Sequence changes in a minibinder against a winged helix-turn-helix regulator

The target was a winged helix-turn-helix transcriptional regulator from Gammaproteobacteria.

Target sequence: MKVTTPPNDLANSDCQKISQVLARVGEKWSVLIIMLLSDGPQRFSEVKRAINGISQRMLTLCLRGLERDGLIKRTVIAVMPPHVEYELTPLGRSLTKPVIALGTWAREHIADIDTARAAFDTQDQDKGRAPPWQREHTKMP

Starting binder sequence: SNEALFQAQLELFRKMYKENGGKLERFLKAARREYEKNHAKVYDTDEKELFLMSYEEGMKRFLKELQ

Co-folded model of the target and the binder:
Amino acid sequence: MKVTTPPNDLANSDCQKISQVLARVGEKWSVLIIMLLSDGPQRFSEVKRAINGISQRMLTLCLRGLERDGLIKRTVIAVMPPHVEYELTPLGRSLTKPVIALGTWAREHIADIDTARAAFDTQDQDKGRAPPWQREHTKMP
Amino acid sequence: SNEALFQAQLELFRKMYKENGGKLERFLKAARREYEKNHAKVYDTDEKELFLMSYEEGMKRFLKELQ
């Protein structure tokens, strides 16, 4: 976020817009769709089949959002019944590199994160039964 | 675009009309039957909506040609 003109107006607008973009890369389904489409155009049914657990409604909403953000484009093929394909735009393809980097980081550190989560959950359980005077400094990294 | 889709549907209606002997009532029944059969097999919401739109616009254009 940059503050170059009336700070409140620009800061709110840029912050909201940047936050929406960052939320996209943190959104499980949207990230998976982007990575799937990196291999080429796909039909709706092909994307749905490739992504376990996504509902048709959720896929529709995600594709619409990605299209609105300019990350994918939707192409109608004029046959009967109609055929629809989705593919990354150049903007969408430029996002694949940051997404891969985040995935690589997550893969490299998931065991450490799992360890920290287990330690936290044990401490949180003990806090529920621990004496009240000892709370703030029992967390483990 | 949607224009190519509408033209494809219109051409199919022209062919179907001929196949039904140029009989309007027979053609309408056949077109409705084929639409309902194929629409039931389209699972994608986007494709379903486009299919309905193409049917309506194609039929509108075709019937106008017969006037």
């Amino acid at each position: 976020m940059k503050v170059t003109t009336p700070p409140n107006d620009l800061a709110n607008s840029d912050c909201q817009k940047i936050s929406q973009v960052l939320a996209r890369v943190g959104e499980k389904w949207s990230v998976l769709i982007i990575m799937l489409l990196s291999d080429g155009p796909q039909r709706f049914s092909e994307v749905k089949r490739a992504i376990n657990g996504i509902s048709q409604r959720m896929l529709t909403l995600c594709l619409r959002g990605l299209e609105r953000d300019g990350l994918i484009k939707r192409t109608v093929i004029a046959v009967m019944p109609p055929h629809v394909e989705y593919e990354l735009t150049p903007l969408g393809r430029s996002l694949t590199k940051p997404v891969i980097a985040l995935g690589t980081w997550a893969r490299e550190h998931i065991a450490d994160i799992d360890t920290a989560r287990a330690a936290f959950d044990t401490q949180d359980q003990d806090k529920g039964r621990a004496p009240p005077w000892q709370r703030e400094h029992t967390k483990m990294p | 675009s949607n224009e190519a889709l509408f033209q494809a549907q219109l051409e199919l209606f022209r062919k179907m009309y001929k196949e039904n002997g140029g009989k309007l009532e027979r053609f309408l029944k056949a077109a409705r039957r084929e639409y309902e059969k194929n629409h039931a097999k389209v699972y994608d919401t986007d494709e379903k909506e486009l299919f309905l739109m193409s049917y309506e616009e194609g039929m509108k254009r075709f019937l106008k040609e017969l006037q």

All structures, and the effect of every change, were predicted by computer rather than measured.

Trial 1. The change E47K was made in helix 3 of the starting binder. E47 formed a salt bridge with target R43, lay against target P82, H83 and V84, and hydrogen-bonded to the V84 backbone. The variant ranked far worse than the start, and the prediction could not place it reliably on the target. Lysine probably put a positive charge beside target R43 while also giving up the backbone bond.

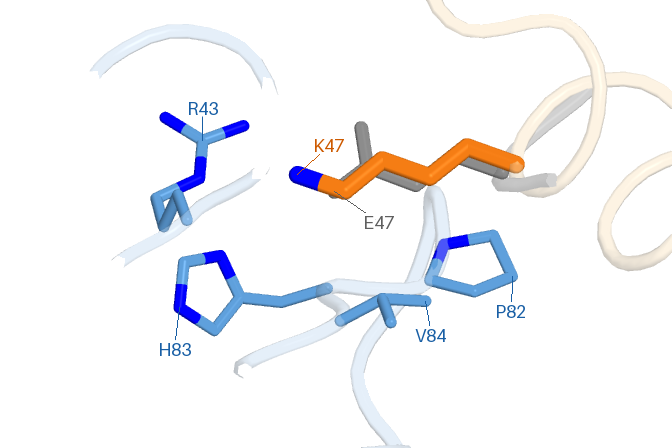
Binder change E47K laid onto the earlier design's pose, with the old side chain in gray, the new one in orange and target R43, P82, H83 and V84 in blue. These views use one predicted model apiece and draw its polar contacts as dashes; the text follows the consensus of the predictions, so the two can differ.

Trial 2. E47Y exchanged the same glutamate, the partner of target R43 and the V84 backbone, for an aromatic residue. This design was predicted to bind far worse than the start. No dependable complex emerged, but a bulky, neutral ring would be an unlikely substitute for a carboxylate that paired with both an arginine and the main chain.

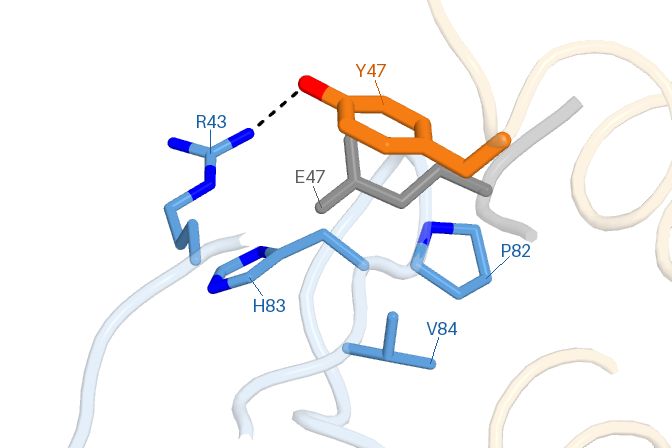
Binder change E47Y beside target R43, P82, H83 and V84.

Trial 3. E47M put a flexible, uncharged side chain where the glutamate had reached target R43 and lain along P82 to V84. It ranked worse than the start, which remained the best design so far. Its placement was also uncertain. Methionine resembles glutamate in length, which may explain the milder loss, but the three replacements together suggested that the carboxylate itself mattered.

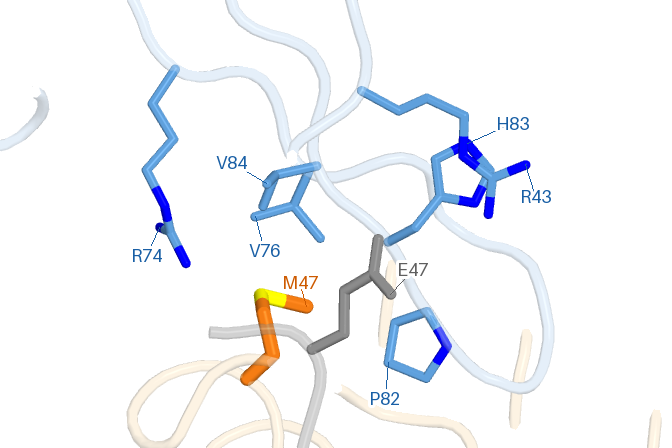
Binder change E47M among target R43, R74, V76, P82, H83 and V84.

Trial 4. L5M and L50F were made together. Binder L5, in helix 1, touched target A78, M80 and P82, while binder L50, in helix 3, touched target V76 and P82. The pair ranked far worse than the start and gave no trustworthy binding arrangement. Both replacements were still hydrophobic, so shape was the likelier problem, although neither could be blamed individually.

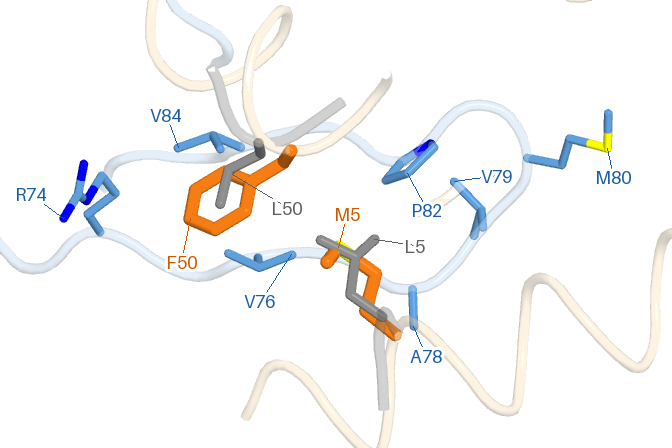
Binder changes L5M and L50F with target R74, V76, A78, V79, M80, P82 and V84.

Trial 5. F51N replaced a helix 3 ring that rested on M80, P81 and P82 in a target loop. Predicted binding was worse than for the start, and the binder's position was left unresolved. Methionine and proline offer a largely nonpolar surface, which a small, polar asparagine would probably cover poorly.

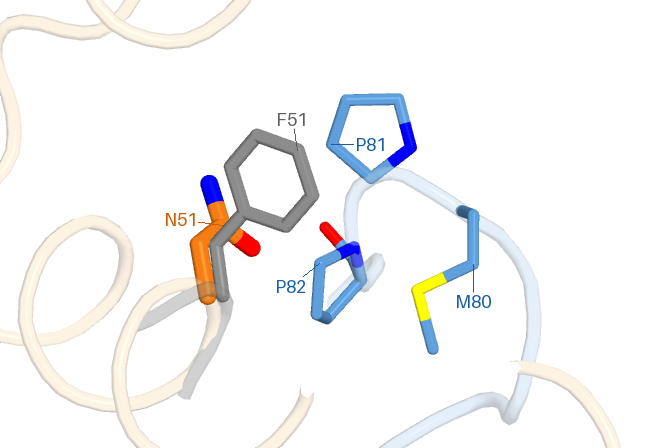
Binder change F51N laid onto the earlier design's pose, beside target M80, P81 and P82.

Trial 6. D46Y removed a helix 3 aspartate that made a salt bridge with target R74 and a hydrogen bond to target Y86. The variant ranked better and became the best design so far. The new tyrosine lay against target R74 and V84, while binder D44 gained both packing and a hydrogen bond with target Y86. Covering the arginine and valine with a broad ring was apparently worth more than the charge pair, perhaps helped by D44 taking over the hydrogen bond.

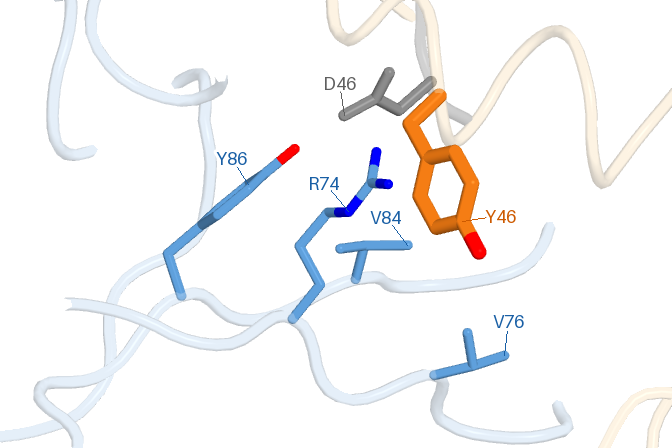
Binder change D46Y with target R74, V76, V84 and Y86.

Trial 7. With D46Y carried forward, L50W and F51V altered neighbouring positions in helix 3. L50 had contacted target V76 and P82, and F51 target M80, P81 and P82. The result ranked far worse than the best design so far, with no reliable model of the complex. Tryptophan may have crowded one site, or valine may have left a gap at the other; the trial could not separate these possibilities.

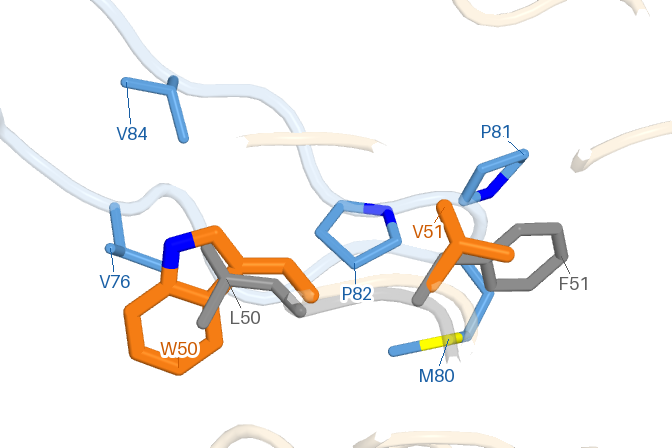
Binder changes L50W and F51V laid onto the earlier design's pose, with target V76, M80, P81, P82 and V84.

Trial 8. F51Y added a hydroxyl to the binder ring lying on target M80, P81 and P82. The design was predicted to bind better, and the change was kept alongside D46Y. Tyrosine touched the same target residues, preserving the aromatic face that commonly packs well against prolines. The contacts did not explain why the hydroxyl helped.

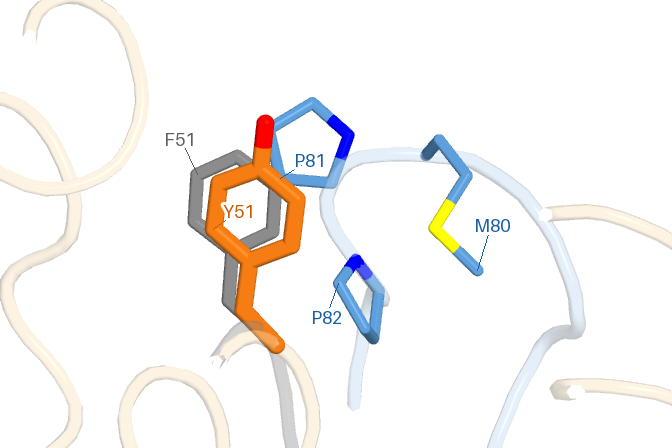
Binder change F51Y against target M80, P81 and P82.

Trial 9. L5H placed histidine at the helix 1 position where leucine met target A78, M80 and P82. It ranked far worse than the best design so far. The binder could not be positioned with confidence, but these target side chains offer little hydrogen bonding to a polar ring, so histidine was probably a poor match in both chemistry and shape.

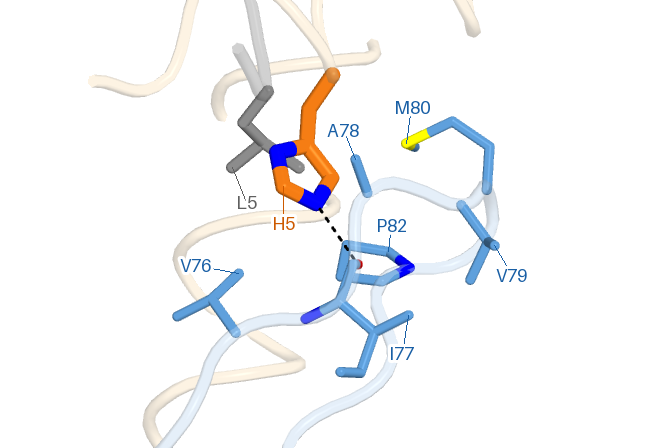
Binder change L5H near target V76, I77, A78, V79, M80 and P82.

Trial 10. Q9I in helix 1 was combined with Y43E in a binder loop. Q9 had touched target M80, and the backbone of Y43 had hydrogen-bonded to target Q56. The pair ranked better, and both changes joined the best design so far. I9 stayed on target M80, while E43 kept the backbone bond and added packing against target F44. Binder L5 also reached target V76, and binder A8 took the place of L12 among the residues touching target M80. A nonpolar isoleucine plausibly suited the methionine, and the new F44 contact may have helped, but neither change could be credited alone.

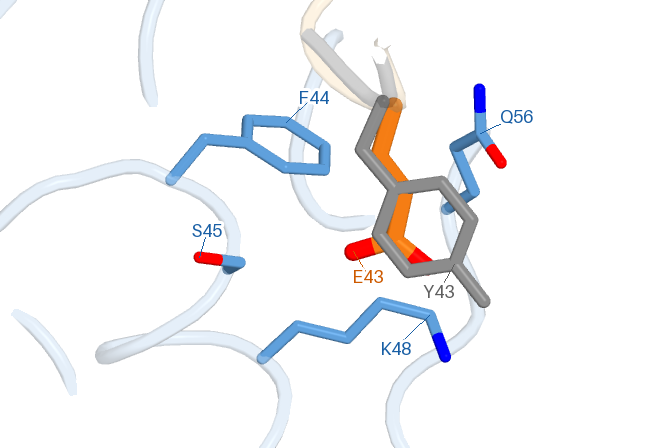
Binder change Y43E with target F44, S45, K48 and Q56.

Trial 11. D44N turned the binder's loop aspartate into its neutral amide counterpart. D44 had rested against target F44 and Y86 and hydrogen-bonded to the latter. The variant was predicted to bind far worse than the best design so far. N44 kept the hydrogen bond and the contact with target F44 but no longer packed against target Y86. Binder E43 also left target F44, and target M80 touched binder L12 again instead of A8. A charged carboxylate may have been the stronger partner for the tyrosine hydroxyl, though these modest shifts did not fully explain so large a loss.

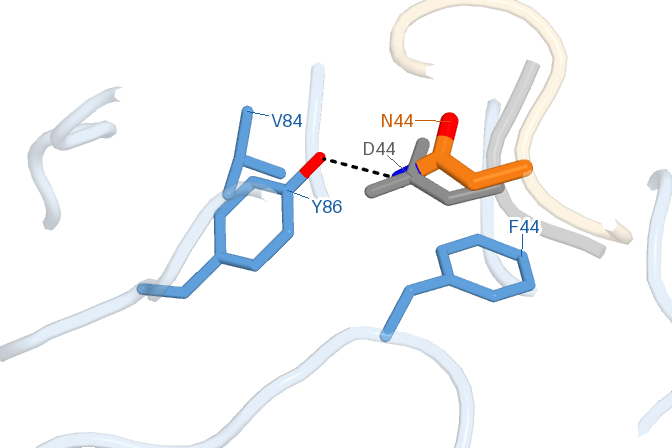
Binder change D44N beside target F44, V84 and Y86.

Trial 12. Y46E put glutamate in place of the binder ring covering target R74 and V84. It ranked far worse than the best design so far. E46 formed a salt bridge with target R74, touched target F44 and hydrogen-bonded to target Y86, yet binder D44 lost its own bond to Y86 and binder E43 came away from F44. Farther off, binder A8 moved from target M80 to A78, and binder V42 met target P81. The new polar contacts apparently could not make up for the ring's packing.

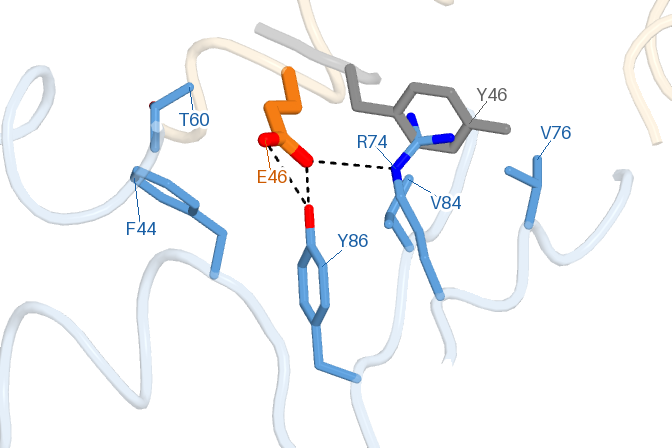
Binder change Y46E among target F44, T60, R74, V76, V84 and Y86.

Trial 13. Y46D restored the starting aspartate where tyrosine lay on target R74 and V84. Predicted binding was far worse than for the best design so far. The salt bridge with target R74 returned and binder V42 touched target P81, but binder E43 lost its contacts with target F44 and Q56, and binder A8 left target M80. This supported the reading of trial 6: a salt bridge must repay the cost of taking charges out of water, and here a ring seemed the better bargain.

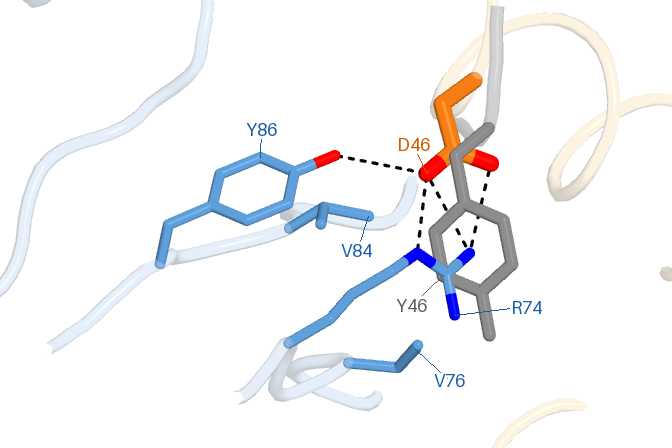
Binder change Y46D with target R74, V76, V84 and Y86.

Trial 14. T45Q lengthened a helix 3 residue that only grazed target Q56 and T60. The variant ranked about the same as the best design so far and was not carried forward. Q45 made no consistent contact with the target, suggesting that neither side chain contributed much at this edge of the interface.

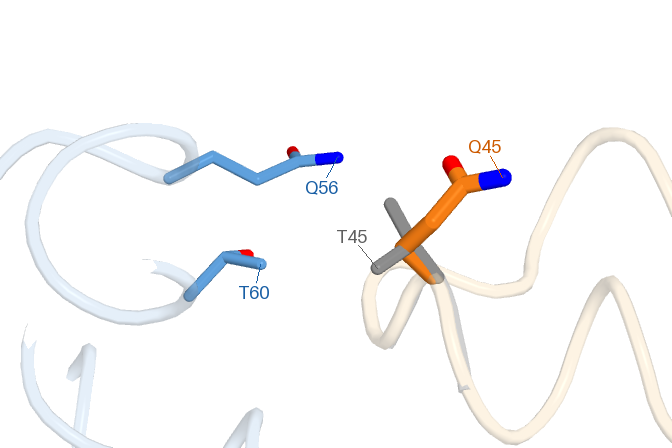
Binder change T45Q near target Q56 and T60.

Trial 15. A8G and Y46T were tried together. Binder A8, in helix 1, sat against target M80, and binder Y46 against target R74 and V84. The combination ranked far worse than the best design so far. G8 hardly reached target M80, whereas T46 still touched target R74 and V84 and hydrogen-bonded to the arginine. Binder E43 gained a salt bridge with target K48 and packing with Q56, but binder E47 lost contact with target P82. Both changes removed nonpolar surface, so either could have contributed.

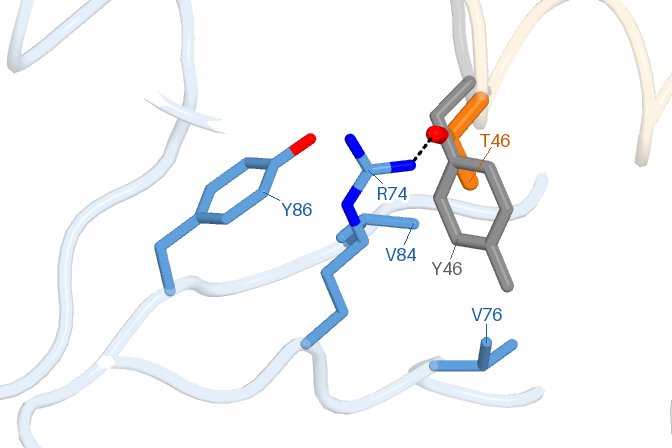
Binder change Y46T beside target R74, V76, V84 and Y86.

Trial 16. Y46T was next paired with L5E. By now binder L5 touched target V76, A78, M80 and P82, while Y46 covered target R74 and V84. The design was predicted to bind far worse than the best design so far, and its placement was too uncertain to assign contacts. Burying a charge among the leucine's nonpolar partners would probably be costly, but that effect could not be separated from the loss of the tyrosine.

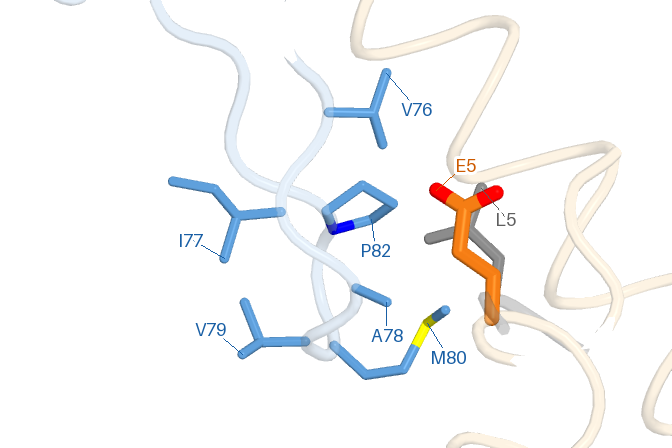
Binder change L5E laid onto the earlier design's pose, with target V76, I77, A78, V79, M80 and P82.

Trial 17. L5F offered a larger hydrophobic residue to the same patch, where leucine touched target V76, A78, M80 and P82. It ranked far worse than the best design so far. F5 contacted target A78 and V79, giving up the leucine's other partners; binder A8 also lost target M80, and binder E47 lost target P82. The rigid ring probably did not fit the space, which suggested that hydrophobicity alone was not enough here.

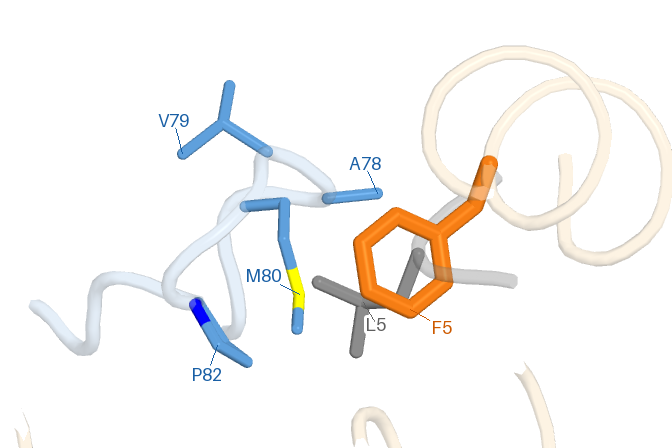
Binder change L5F, with the old binder laid onto the new pose, near target A78, V79, M80 and P82.

Trial 18. A8E gave a longer, charged side chain to the helix 1 position where alanine touched target M80. Predicted binding was essentially unchanged, so the best design so far kept its alanine. E8 lay against target V79 and M80. Its hydrocarbon stem probably stood in for the alanine methyl group while the charged tip stayed in water.

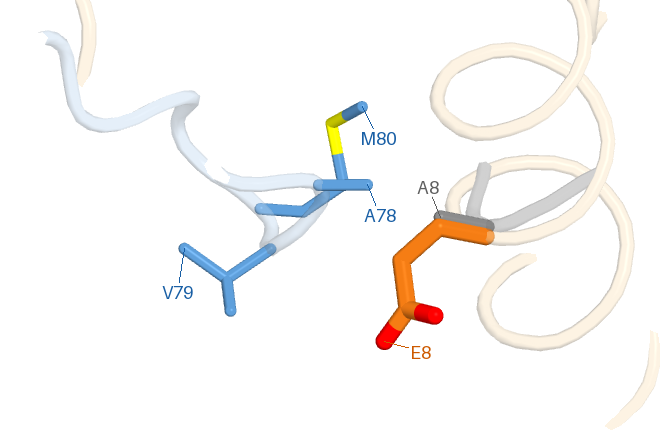
Binder change A8E beside target A78, V79 and M80.

Trial 19. A8G, this time alone, removed the binder methyl group that rested on target M80. The variant ranked far worse than the best design so far. Glycine only brushed the methionine, and binder E47 again lost target P82. Since both alanine and glutamate served here, the likely causes were the missing side chain and glycine's tendency to destabilize helices. A8G was therefore enough to account for a large loss in trial 15, leaving the effect of Y46T itself unknown.

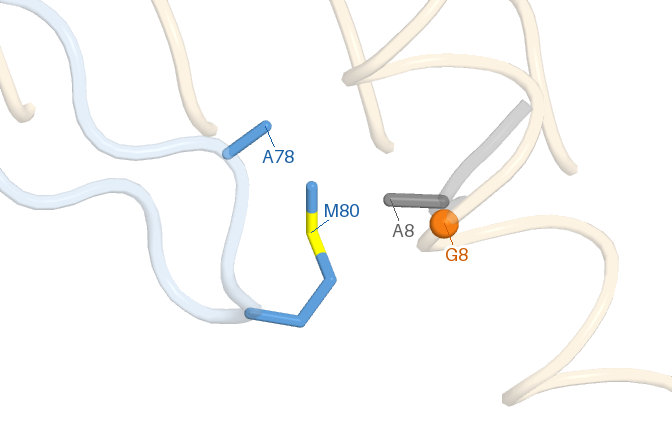
Binder change A8G near target A78 and M80.

The best design overall was that of trial 10, carrying Q9I, Y43E, D46Y and F51Y. It ranked far better than the start, and its interface was predicted with confidence.

Final binder sequence: SNEALFQAILELFRKMYKENGGKLERFLKAARREYEKNHAKVEDTYEKELYLMSYEEGMKRFLKELQ

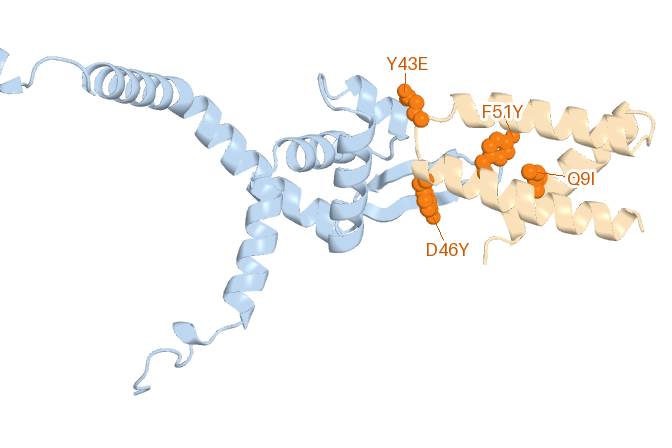
The whole final complex, with the target in pale blue, the binder in pale orange and the side chains that differ from the start as orange spheres.

The predictions favored a binder that enclosed the target stretch from V76 to P82 in well-fitted, largely nonpolar side chains. Binder L5, A8, I9, L50 and Y51 did this, with N38 and S54 also touching the target loop. Position 5 did best with leucine, and position 51 with an aromatic ring, preferably tyrosine. Position 8 needed a side chain but accepted either alanine or glutamate. The cases for I9 and L50 were less certain, because neither position was changed alone.

Around target R43, F44, R74, V84 and Y86, the predictions favored acids at particular sites and a ring between them. Binder E47 paired with target R43 and the V84 backbone, binder D44 bonded to target Y86, and binder Y46 covered target R74 and V84. Binder E43 added contact with target F44, though its benefit was never isolated, and binder position 45 took threonine or glutamine about equally well.

The changes to avoid, by these predictions, were removing the carboxylate at binder position 44 or 47, placing histidine or phenylalanine at 5, using glycine at 8, and shrinking the ring at 51 to a small polar residue. An acid at binder position 46 was also disfavored: it formed a salt bridge with target R74, yet tyrosine ranked better in every comparison.